User: The target is a YbjN domain-containing protein from Cytophagales, possibly just one domain of it, and the design is an 81-residue minibinder.

Target: MIQEYVESVGLTKKDTYNAETDSWNWKRGSASIEVFIADGKNNREYLCIYSPLMKIPAKEEFSFYRHLLELNYSKLGLKLAIRSSSEFVYAVSERDINGMDYNELSVCIKDLEWWADKLDDELQELFPH

Starting binder: GRRARIRAEIRRVQRILRELKAAEVELRRVSGKEIARPRRASGGRESLPLRKAKRAFLFELRNIHTDRRLHQENLAELRAA

Predicted complex (target, then binder):
């Protein structure tokens, strides 16, 4: 299903699939998109859609983190997160794949692609670096 | 001045890239022992614990590779400045 999506948007396995990480990677506008399957609790499998957005600004960190939390409250199908070992902010979508069909998968990926492209620009404008 | 700050940031990013390389080496060492368990114990099939171990490894490897790529891009921009 992930490969089917990739081909539906005019990309190839050769240009997107990384066998070393078992993930698909491509660009939507300025945003990098990473898609893979991960295991969650209770043997559930998750469709994971990640996009690094920007480096955490050294200045105004508190206001930046507050803004991310406000977006998490107000926006559907989007999670903004940081990883403790990383300097970057990620747009994230994760969905249990049990019973998921291709149309649901396609919508999940398209939605995160849209948010990542939009937020990449919007956050840099609000917190320039 | 500005060139000194850029050179300092280059050194900082280079250090991070070295740390990411070391983290990948350690991740592969630790996970390789776990993933290389004999399949005969599971009747020749990939067990659920083995699949989970492989995916946990891939999740962490992907994180390292993504950060390395982003820092490599940052380094290229700093050197062009």
């Amino acid at each position: 299903m992930i490969q089917e999506y990739v081909e539906s948007v005019g990309l190839t396995k050769k240009d997107t699939y990384n066998a070393e990480t078992d993930s698909w990677n491509w660009k939507r506008g300025s945003a990098s998109i990473e898609v893979f399957i991960a295991d969650g609790k209770n043997n559930r499998e998750y469709l994971c859609i990640y996009s690094p957005l920007m480096k955490i600004p050294a200045k105004e960190e508190f206001s930046f983190y507050r803004h991310l939390l406000e977006l998490n409250y107000s926006k559907l199908g989007l999670k903004l997160a940081i990883r403790s070992s990383s300097e970057f902010v990620y747009a994230v979508s994760e969905r249990d794949i049990n019973g998921m069909d291709y149309n649901e998968l396609s919508v999940c990926i398209k939605d995160l692609e849209w948010w990542a492209d939009k937020l990449d620009d919007e956050l840099q404008e609000l917190f320039p670096h | 001045g500005r060139r000194a700050r850029i050179r300092a940031e280059i050194r900082r990013v280079q250090r991070i890239l070295r740390e990411l390389k070391a983290a990948e080496v350690e991740l592969r060492r630790v996970s390789g022992k776990e993933i290389a368990r004999p399949r005969r114990a599971s009747g020749g099939r990939e067990s659920l614990p083995l699949r989970k171990a492989k995916r946990a490894f891939l999740f962490e490897l992907r994180n390292i590779h993504t950060d390395r790529r982003l820092h490599q891009e940052n380094l290229a921009e700093l050197r062009a400045a």

What is the site like?

Advisor: It spans strands and loops of the target, with acidic residues (Glu20, Glu34, Asp39, Glu45), aromatic ones (Phe36, Tyr50, Phe88, Tyr90) and the basic Lys55 and Arg83. The binder meets it mainly through its second helix. All structures and effects of sequence changes here are inferred from computation, not measured.

User: Each mutant is compared with the parent sequence, the best binder so far. With alanine in place of Leu58 and tryptophan in place of Phe59, is the predicted binding stronger or weaker?

Advisor: Neither; it is predicted to be equivalent. Ala58 still meets the target's Thr21, while Trp59 keeps the target's Phe36 and reaches its Ala38. A few contacts fade elsewhere, so gains and losses may cancel. The parent stays.

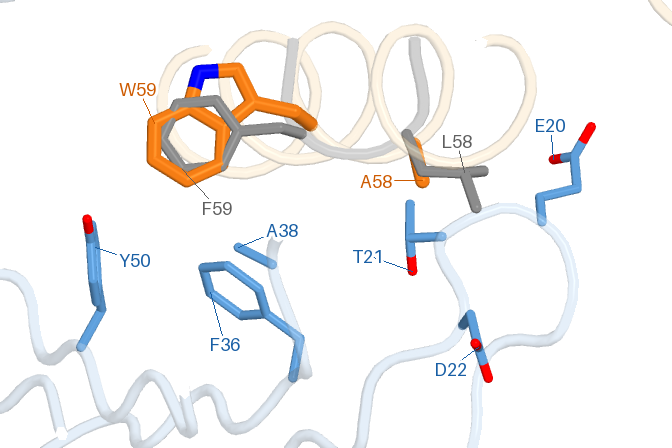
Tryptophan in place of Phe59 and alanine in place of Leu58 near the target's Phe36 and Thr21, with old side chains gray, new ones orange and target residues blue. The close-ups each come from a single predicted structure, whose polar contacts are dashed; the text goes by what most predictions agree on, which may be fewer bonds.

User: With tyrosine in place of His71, would the binder lose grip?

Advisor: No, its predicted grip stays the same. Either ring rests against the target's Glu87 and Phe88. A new hydrogen bond from the binder's Asn74 to the target's Lys55 brings no evident benefit.

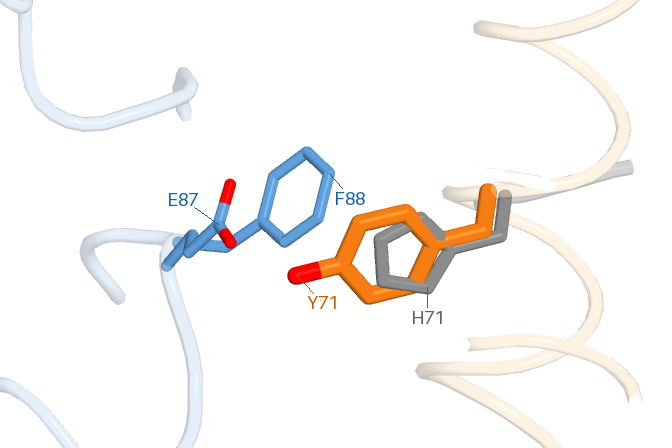
Tyrosine in place of His71, beside the target's Glu87 and Phe88.

User: If it carried aspartate in place of Asn63, would binding get stronger?

Advisor: No, it is predicted to weaken. Asn63 lies against the target's Arg83, and aspartate adds a salt bridge and a backbone hydrogen bond there. Those contacts don't explain the loss, though stripping water from a charged group may cost more than the pairing returns.

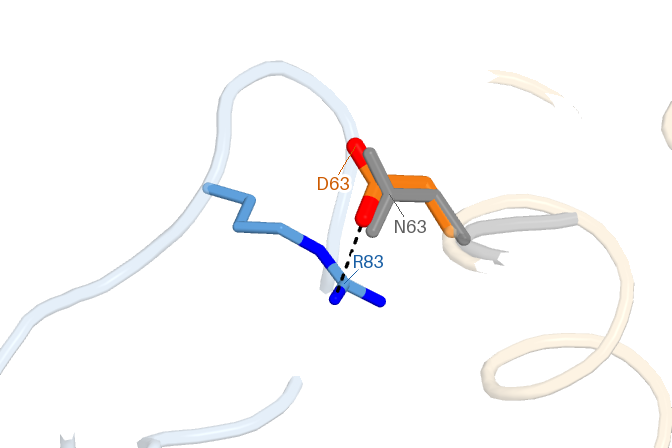
Aspartate in place of Asn63, with the target's Arg83.

User: Which describes the mutant with leucine in place of Asn63 and tyrosine in place of Leu70: a stronger binder or a weaker one?

Advisor: A far weaker one, by prediction, with no reliable placement on the target. In the parent, Leu70 sits against the target's Pro52 and Phe88. Tyrosine might crowd that spot, but its effect can't be separated from that of leucine at 63.

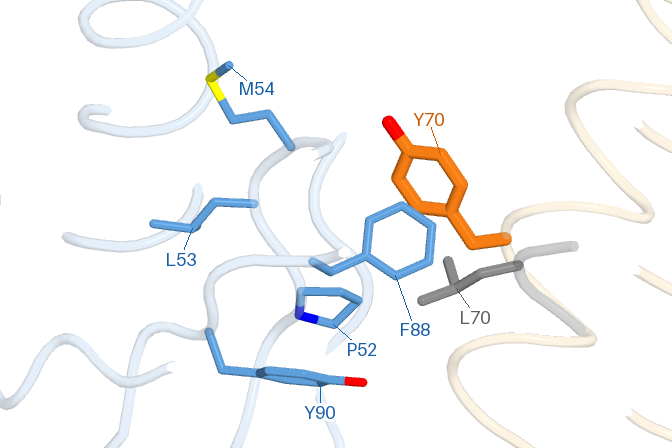
Tyrosine in place of Leu70, with the target's Pro52 and Phe88.

User: Would tyrosine in place of Arg28 loosen the grip?

Advisor: No, the modelled grip is much the same. Arg28, in the first helix, forms a salt bridge with the target's Glu20, which tyrosine only grazes. That bridge seems dispensable.

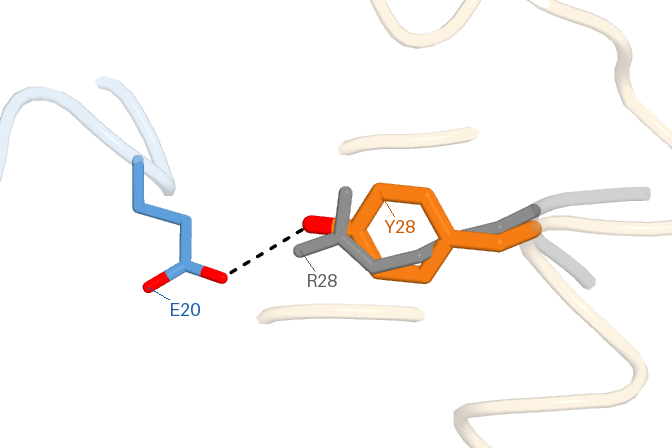
Tyrosine in place of Arg28, near the target's Glu20.

User: Does isoleucine in place of Lys52 strengthen binding?

Advisor: No, predicted binding stays about level. Lysine's hydrogen bond to the target's Asn43 disappears, and isoleucine only brushes that residue and Asp39, suggesting that the bond contributes little.

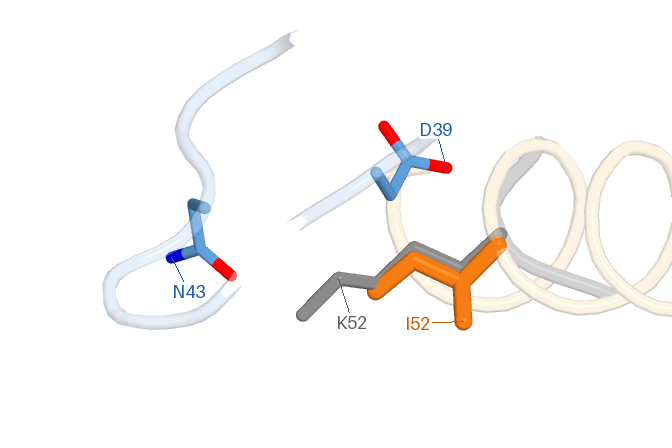
Isoleucine in place of Lys52, near the target's Asp39 and Asn43.

User: Take alanine in place of Arg51 and serine in place of Arg62. Stronger or weaker?

Advisor: Far weaker in the prediction, which finds no convincing complex. The parent's Arg51 pairs with the target's Asp39 and Glu45. Arg62 pairs with the target's Glu34 while lying along its Thr21, Phe36 and Tyr50. Small neutral residues offer neither charge nor reach, though either loss could dominate.

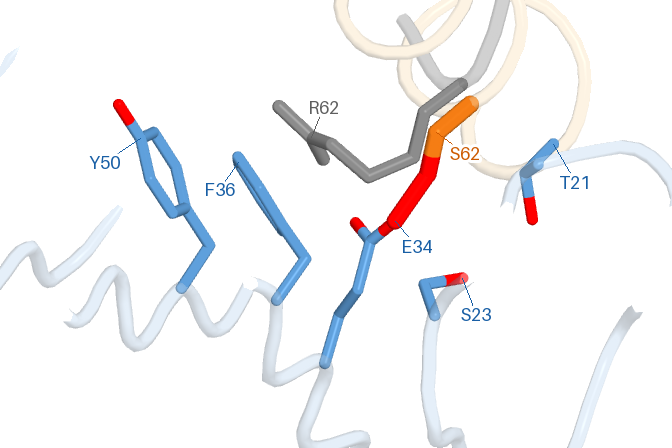
Serine in place of Arg62, with the target's Thr21, Glu34, Phe36 and Tyr50.

User: Would the binder lose grip with glutamine in place of Glu9 and asparagine in place of Asp67?

Advisor: No, its grip is expected to hold steady. Salt bridges from position 9 to the target's Lys55 and from 67 to its Arg83 both go. Asn67, however, keeps the hydrogen bonds to the target's Ser86 and Tyr90, and the binder's Glu60 picks up Arg83, perhaps compensating.

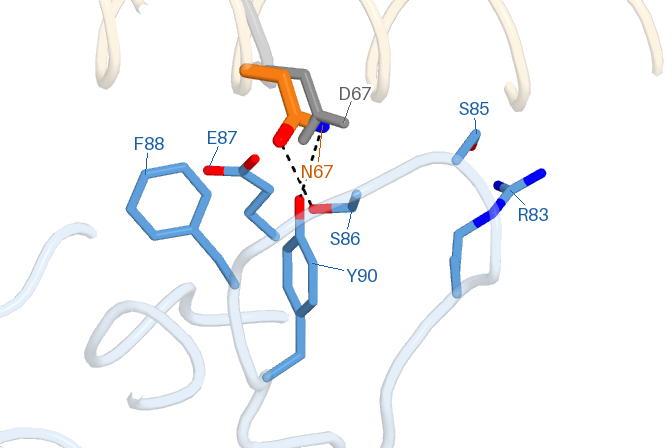
Asparagine in place of Asp67, with the target's Arg83, Ser86 and Tyr90.

User: With alanine in place of Pro38 and isoleucine in place of Leu48, would binding get stronger?

Advisor: Yes, it is predicted to, and this mutant becomes the parent sequence. Leu48 hardly reaches the target's Asn43, whereas Ile48 settles against it. Position 38 makes no lasting contact either way, but alanine generally suits a helix better than proline and may steady the first one. Either substitution could be responsible.

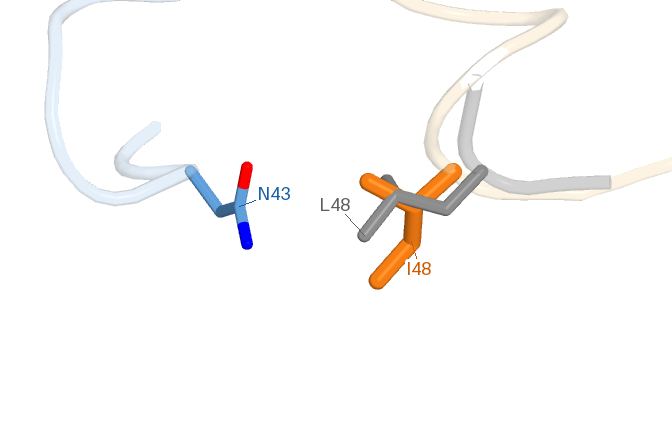
Isoleucine in place of Leu48, beside the target's Asn43.

User: Is a mutant with methionine in place of Leu61 stronger or weaker than this new parent?

Advisor: Neither; the two are predicted to bind alike. Leucine touches the target's Glu20 and Thr21, methionine only Thr21. The binder's His65 gains hydrogen bonds to the target's Asn18 and Glu20, possibly making up the difference.

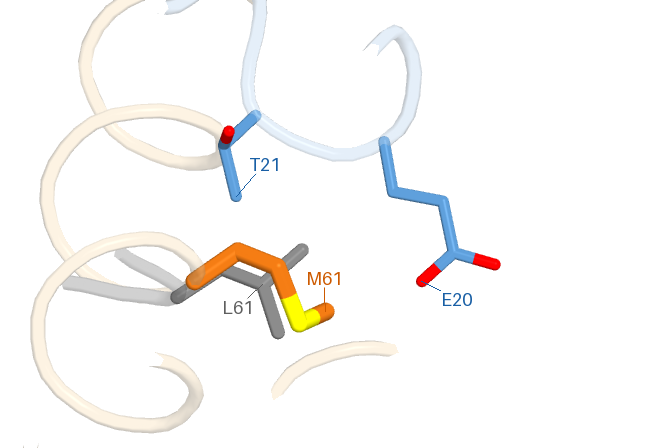
Methionine in place of Leu61, near the target's Glu20 and Thr21.

User: Would tryptophan in place of both Arg55 and Arg62 cost it grip?

Advisor: Yes, its predicted grip loosens drastically, leaving the binding position uncertain. In the parent, Arg55 touches the target's Ile37 and bridges to its Asp39 and Glu45, while Arg62 pairs with its Glu34. Rigid, bulky, neutral rings probably suit these acidic surroundings poorly, though the blame can't be divided.

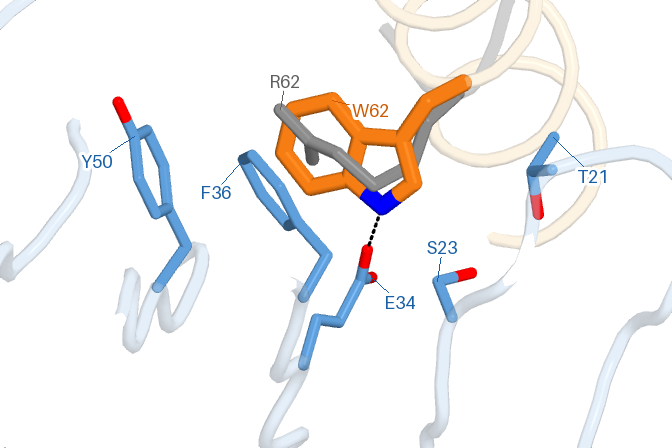
Tryptophan in place of Arg62, with the target's Glu34, Phe36 and Tyr50.

User: Does binding improve with alanine in place of Arg12 and glutamine in place of Arg62?

Advisor: No, it is predicted to weaken greatly. Gln62 hydrogen-bonds to the target's Thr21, Ser23, Asn25 and Glu34, but lacks arginine's salt bridge and its contact with the target's Phe36 and Tyr50. Ala12 gives up a bridge to the target's Glu87, and the binder's Glu9 and Arg51 lose charge pairings too. The new hydrogen bonds apparently can't cover the combined losses.

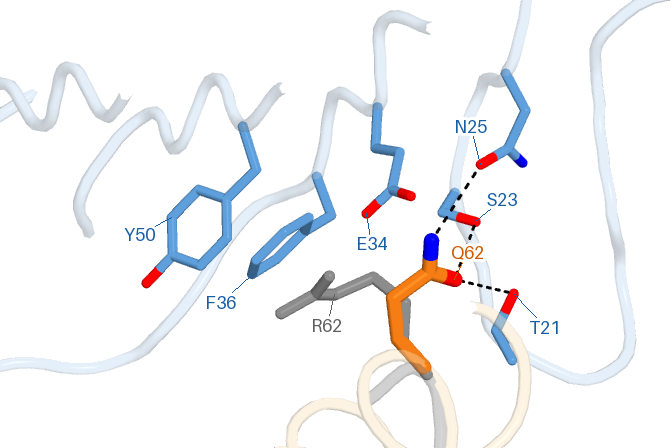
Glutamine in place of Arg62, with the target's Thr21, Ser23, Asn25 and Glu34.

User: What about tyrosine in place of Lys52 and asparagine in place of Arg69: stronger or weaker?

Advisor: Neither, according to the prediction. Tyr52 keeps contact with the target's Asp39 but lets go of its Asn43. Asn69 loses arginine's salt bridge to the target's Glu34, which seems to be a secondary link while the binder's Arg62 is present.

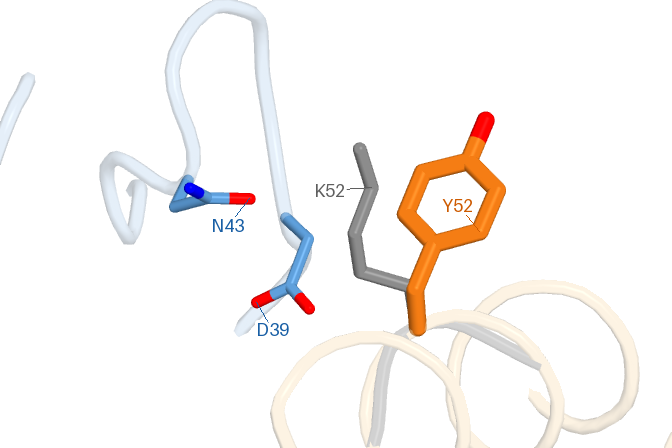
Tyrosine in place of Lys52, near the target's Asp39 and Asn43.

User: If tyrosine stood in place of both Leu61 and Arg62, would the grip loosen?

Advisor: Yes, sharply in the prediction, and no dependable bound arrangement emerges. The parent's Leu61 lies against the target's Glu20 and Thr21, where a ring may fit poorly. Tyr62 also has no positive charge for the target's Glu34. Both could contribute.

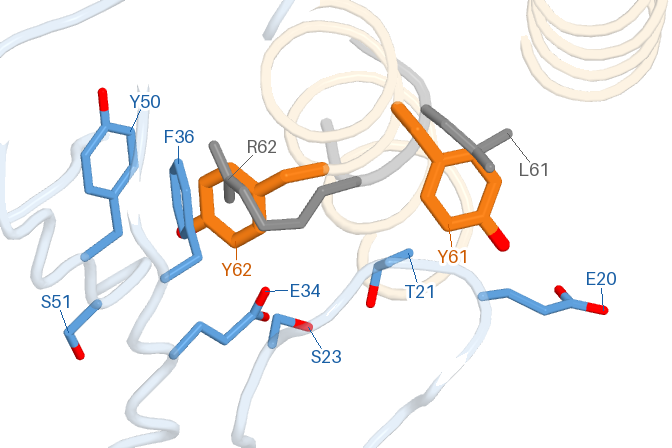
Tyrosines in place of Leu61 and Arg62, with the target's Glu20, Thr21, Glu34, Phe36 and Tyr50.

User: Would asparagine in place of Arg51 make binding stronger?

Advisor: No, the computed binding weakens. The salt bridges to the target's Asp39 and Glu45 vanish, asparagine scarcely reaches Asp39, and the binder's Ile48 slips off the target's Asn43. This lone substitution suggests that a long, positive side chain secures this end of the helix.

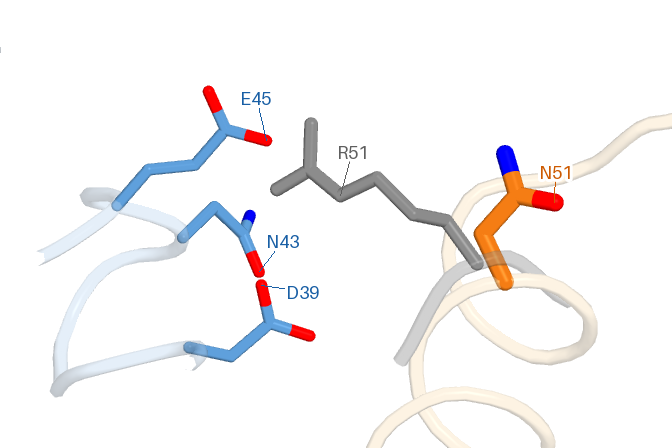
Asparagine in place of Arg51, with the target's Asp39, Asn43 and Glu45.

User: And asparagine in place of Arg62, a stronger binder or a weaker one?

Advisor: A weaker one, as modelled. Asn62 still touches the target's Thr21 and hydrogen-bonds to its Glu34, but loses the salt bridge and the contacts with its Phe36 and Tyr50. This isolates position 62, and fits the earlier mutants: arginine probably works by combining charge with enough length to lie along the aromatic rings.

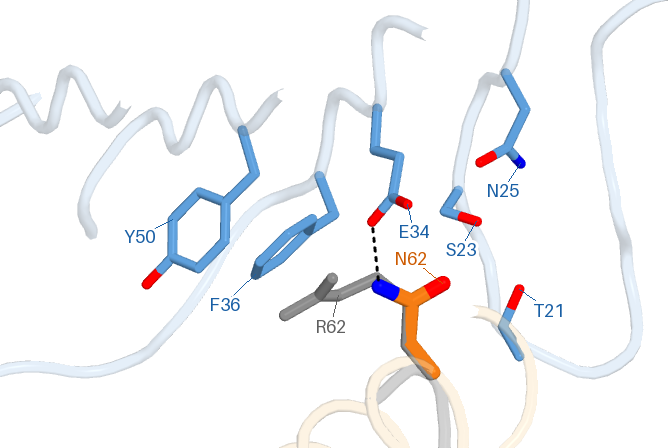
Asparagine in place of Arg62, with the target's Thr21, Glu34, Phe36 and Tyr50.

User: Would the binder lose grip with phenylalanine in place of Leu58 and glutamate in place of Asp67?

Advisor: No, its predicted grip tightens, making this the new parent sequence. Where leucine meets only the target's Thr21, Phe58 spreads across its Glu20, Thr21 and Asp22. Glu67 drops the salt bridge to the target's Arg83, but keeps the hydrogen bonds to its Ser86 and Tyr90 and leans against its Ser86 and Phe88. Broader contact may explain the gain, though neither substitution can be credited alone.

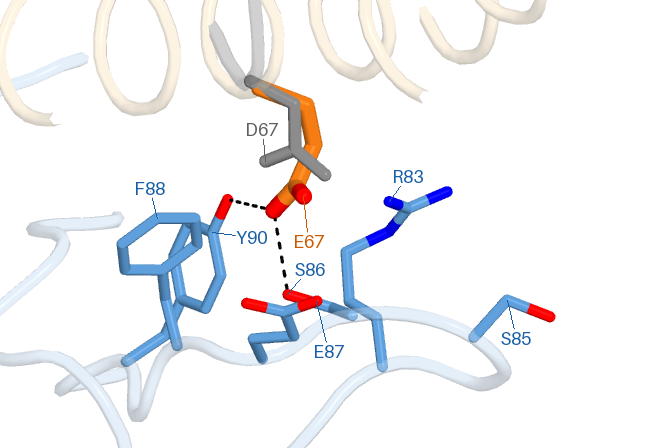
Glutamate in place of Asp67, with the target's Arg83, Ser86, Phe88 and Tyr90.

User: If it carried phenylalanine in place of Asn63, would binding get stronger?

Advisor: Yes, stronger binding is predicted, and the substitution is kept. Asparagine touches only the target's Arg83, while the ring also reaches its Ser86 and Tyr90. The binder's Thr66 gains contact with the target's Pro52, and His71 with its Glu87. A broad, flat side chain seems to suit this spot better than aspartate's charge. The earlier leucine came with another substitution, so it says little about smaller nonpolar residues.

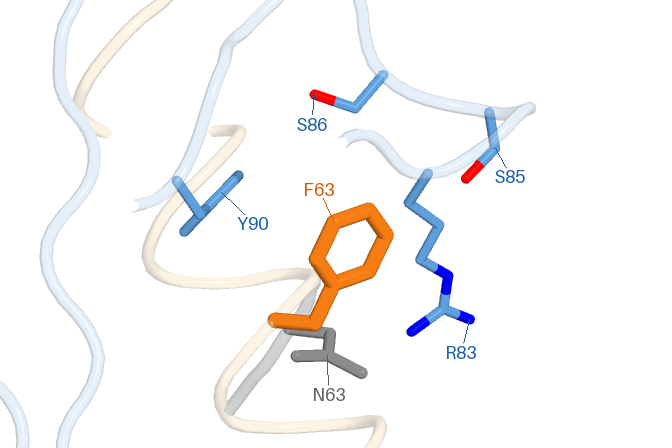
Phenylalanine in place of Asn63, with the target's Arg83, Ser86 and Tyr90.

User: Which design comes out best overall?

Advisor: That last mutant, which carries Ala38, Ile48, Phe58, Phe63 and Glu67. It is predicted to bind far better than the starting design, and its interface is modelled with confidence.

Final binder: GRRARIRAEIRRVQRILRELKAAEVELRRVSGKEIARARRASGGRESIPLRKAKRAFFFELRFIHTERRLHQENLAELRAA

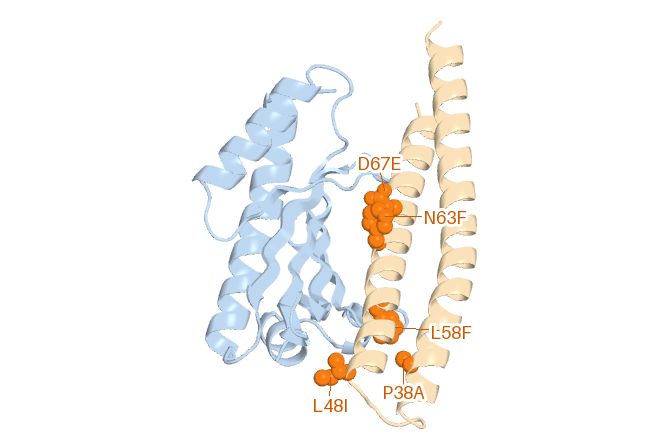
The whole final complex, with the target pale blue, the binder pale orange and side chains that differ from the start as orange spheres.

User: So what does this target want from a binder?

Advisor: The predictions favor a helix that meets the target's acidic residues with long, positive side chains and covers the neighboring surface with nonpolar ones. The clearest cases are the binder's Arg62, against the target's Glu34, Phe36 and Tyr50, and Arg51, against its Asp39 and Glu45. Arg55 shares that acidic patch, though it is never changed alone.

They also favor phenylalanine at binder position 63, against the target's Arg83, Ser86 and Tyr90. Phe58 with Glu67, and Ala38 with Ile48, are supported as pairs. At 67, every residue tried keeps hydrogen bonds to the target's Ser86 and Tyr90, while the salt bridge looks optional. Binder positions 9, 28, 52, 69 and 71 tolerate the substitutions tried.

The predictions argue against replacing Arg51 or Arg62, putting aspartate at 63, or combining leucine at 63 with tyrosine at 70. Extra hydrogen bonds or salt bridges alone are no guarantee of better predicted binding.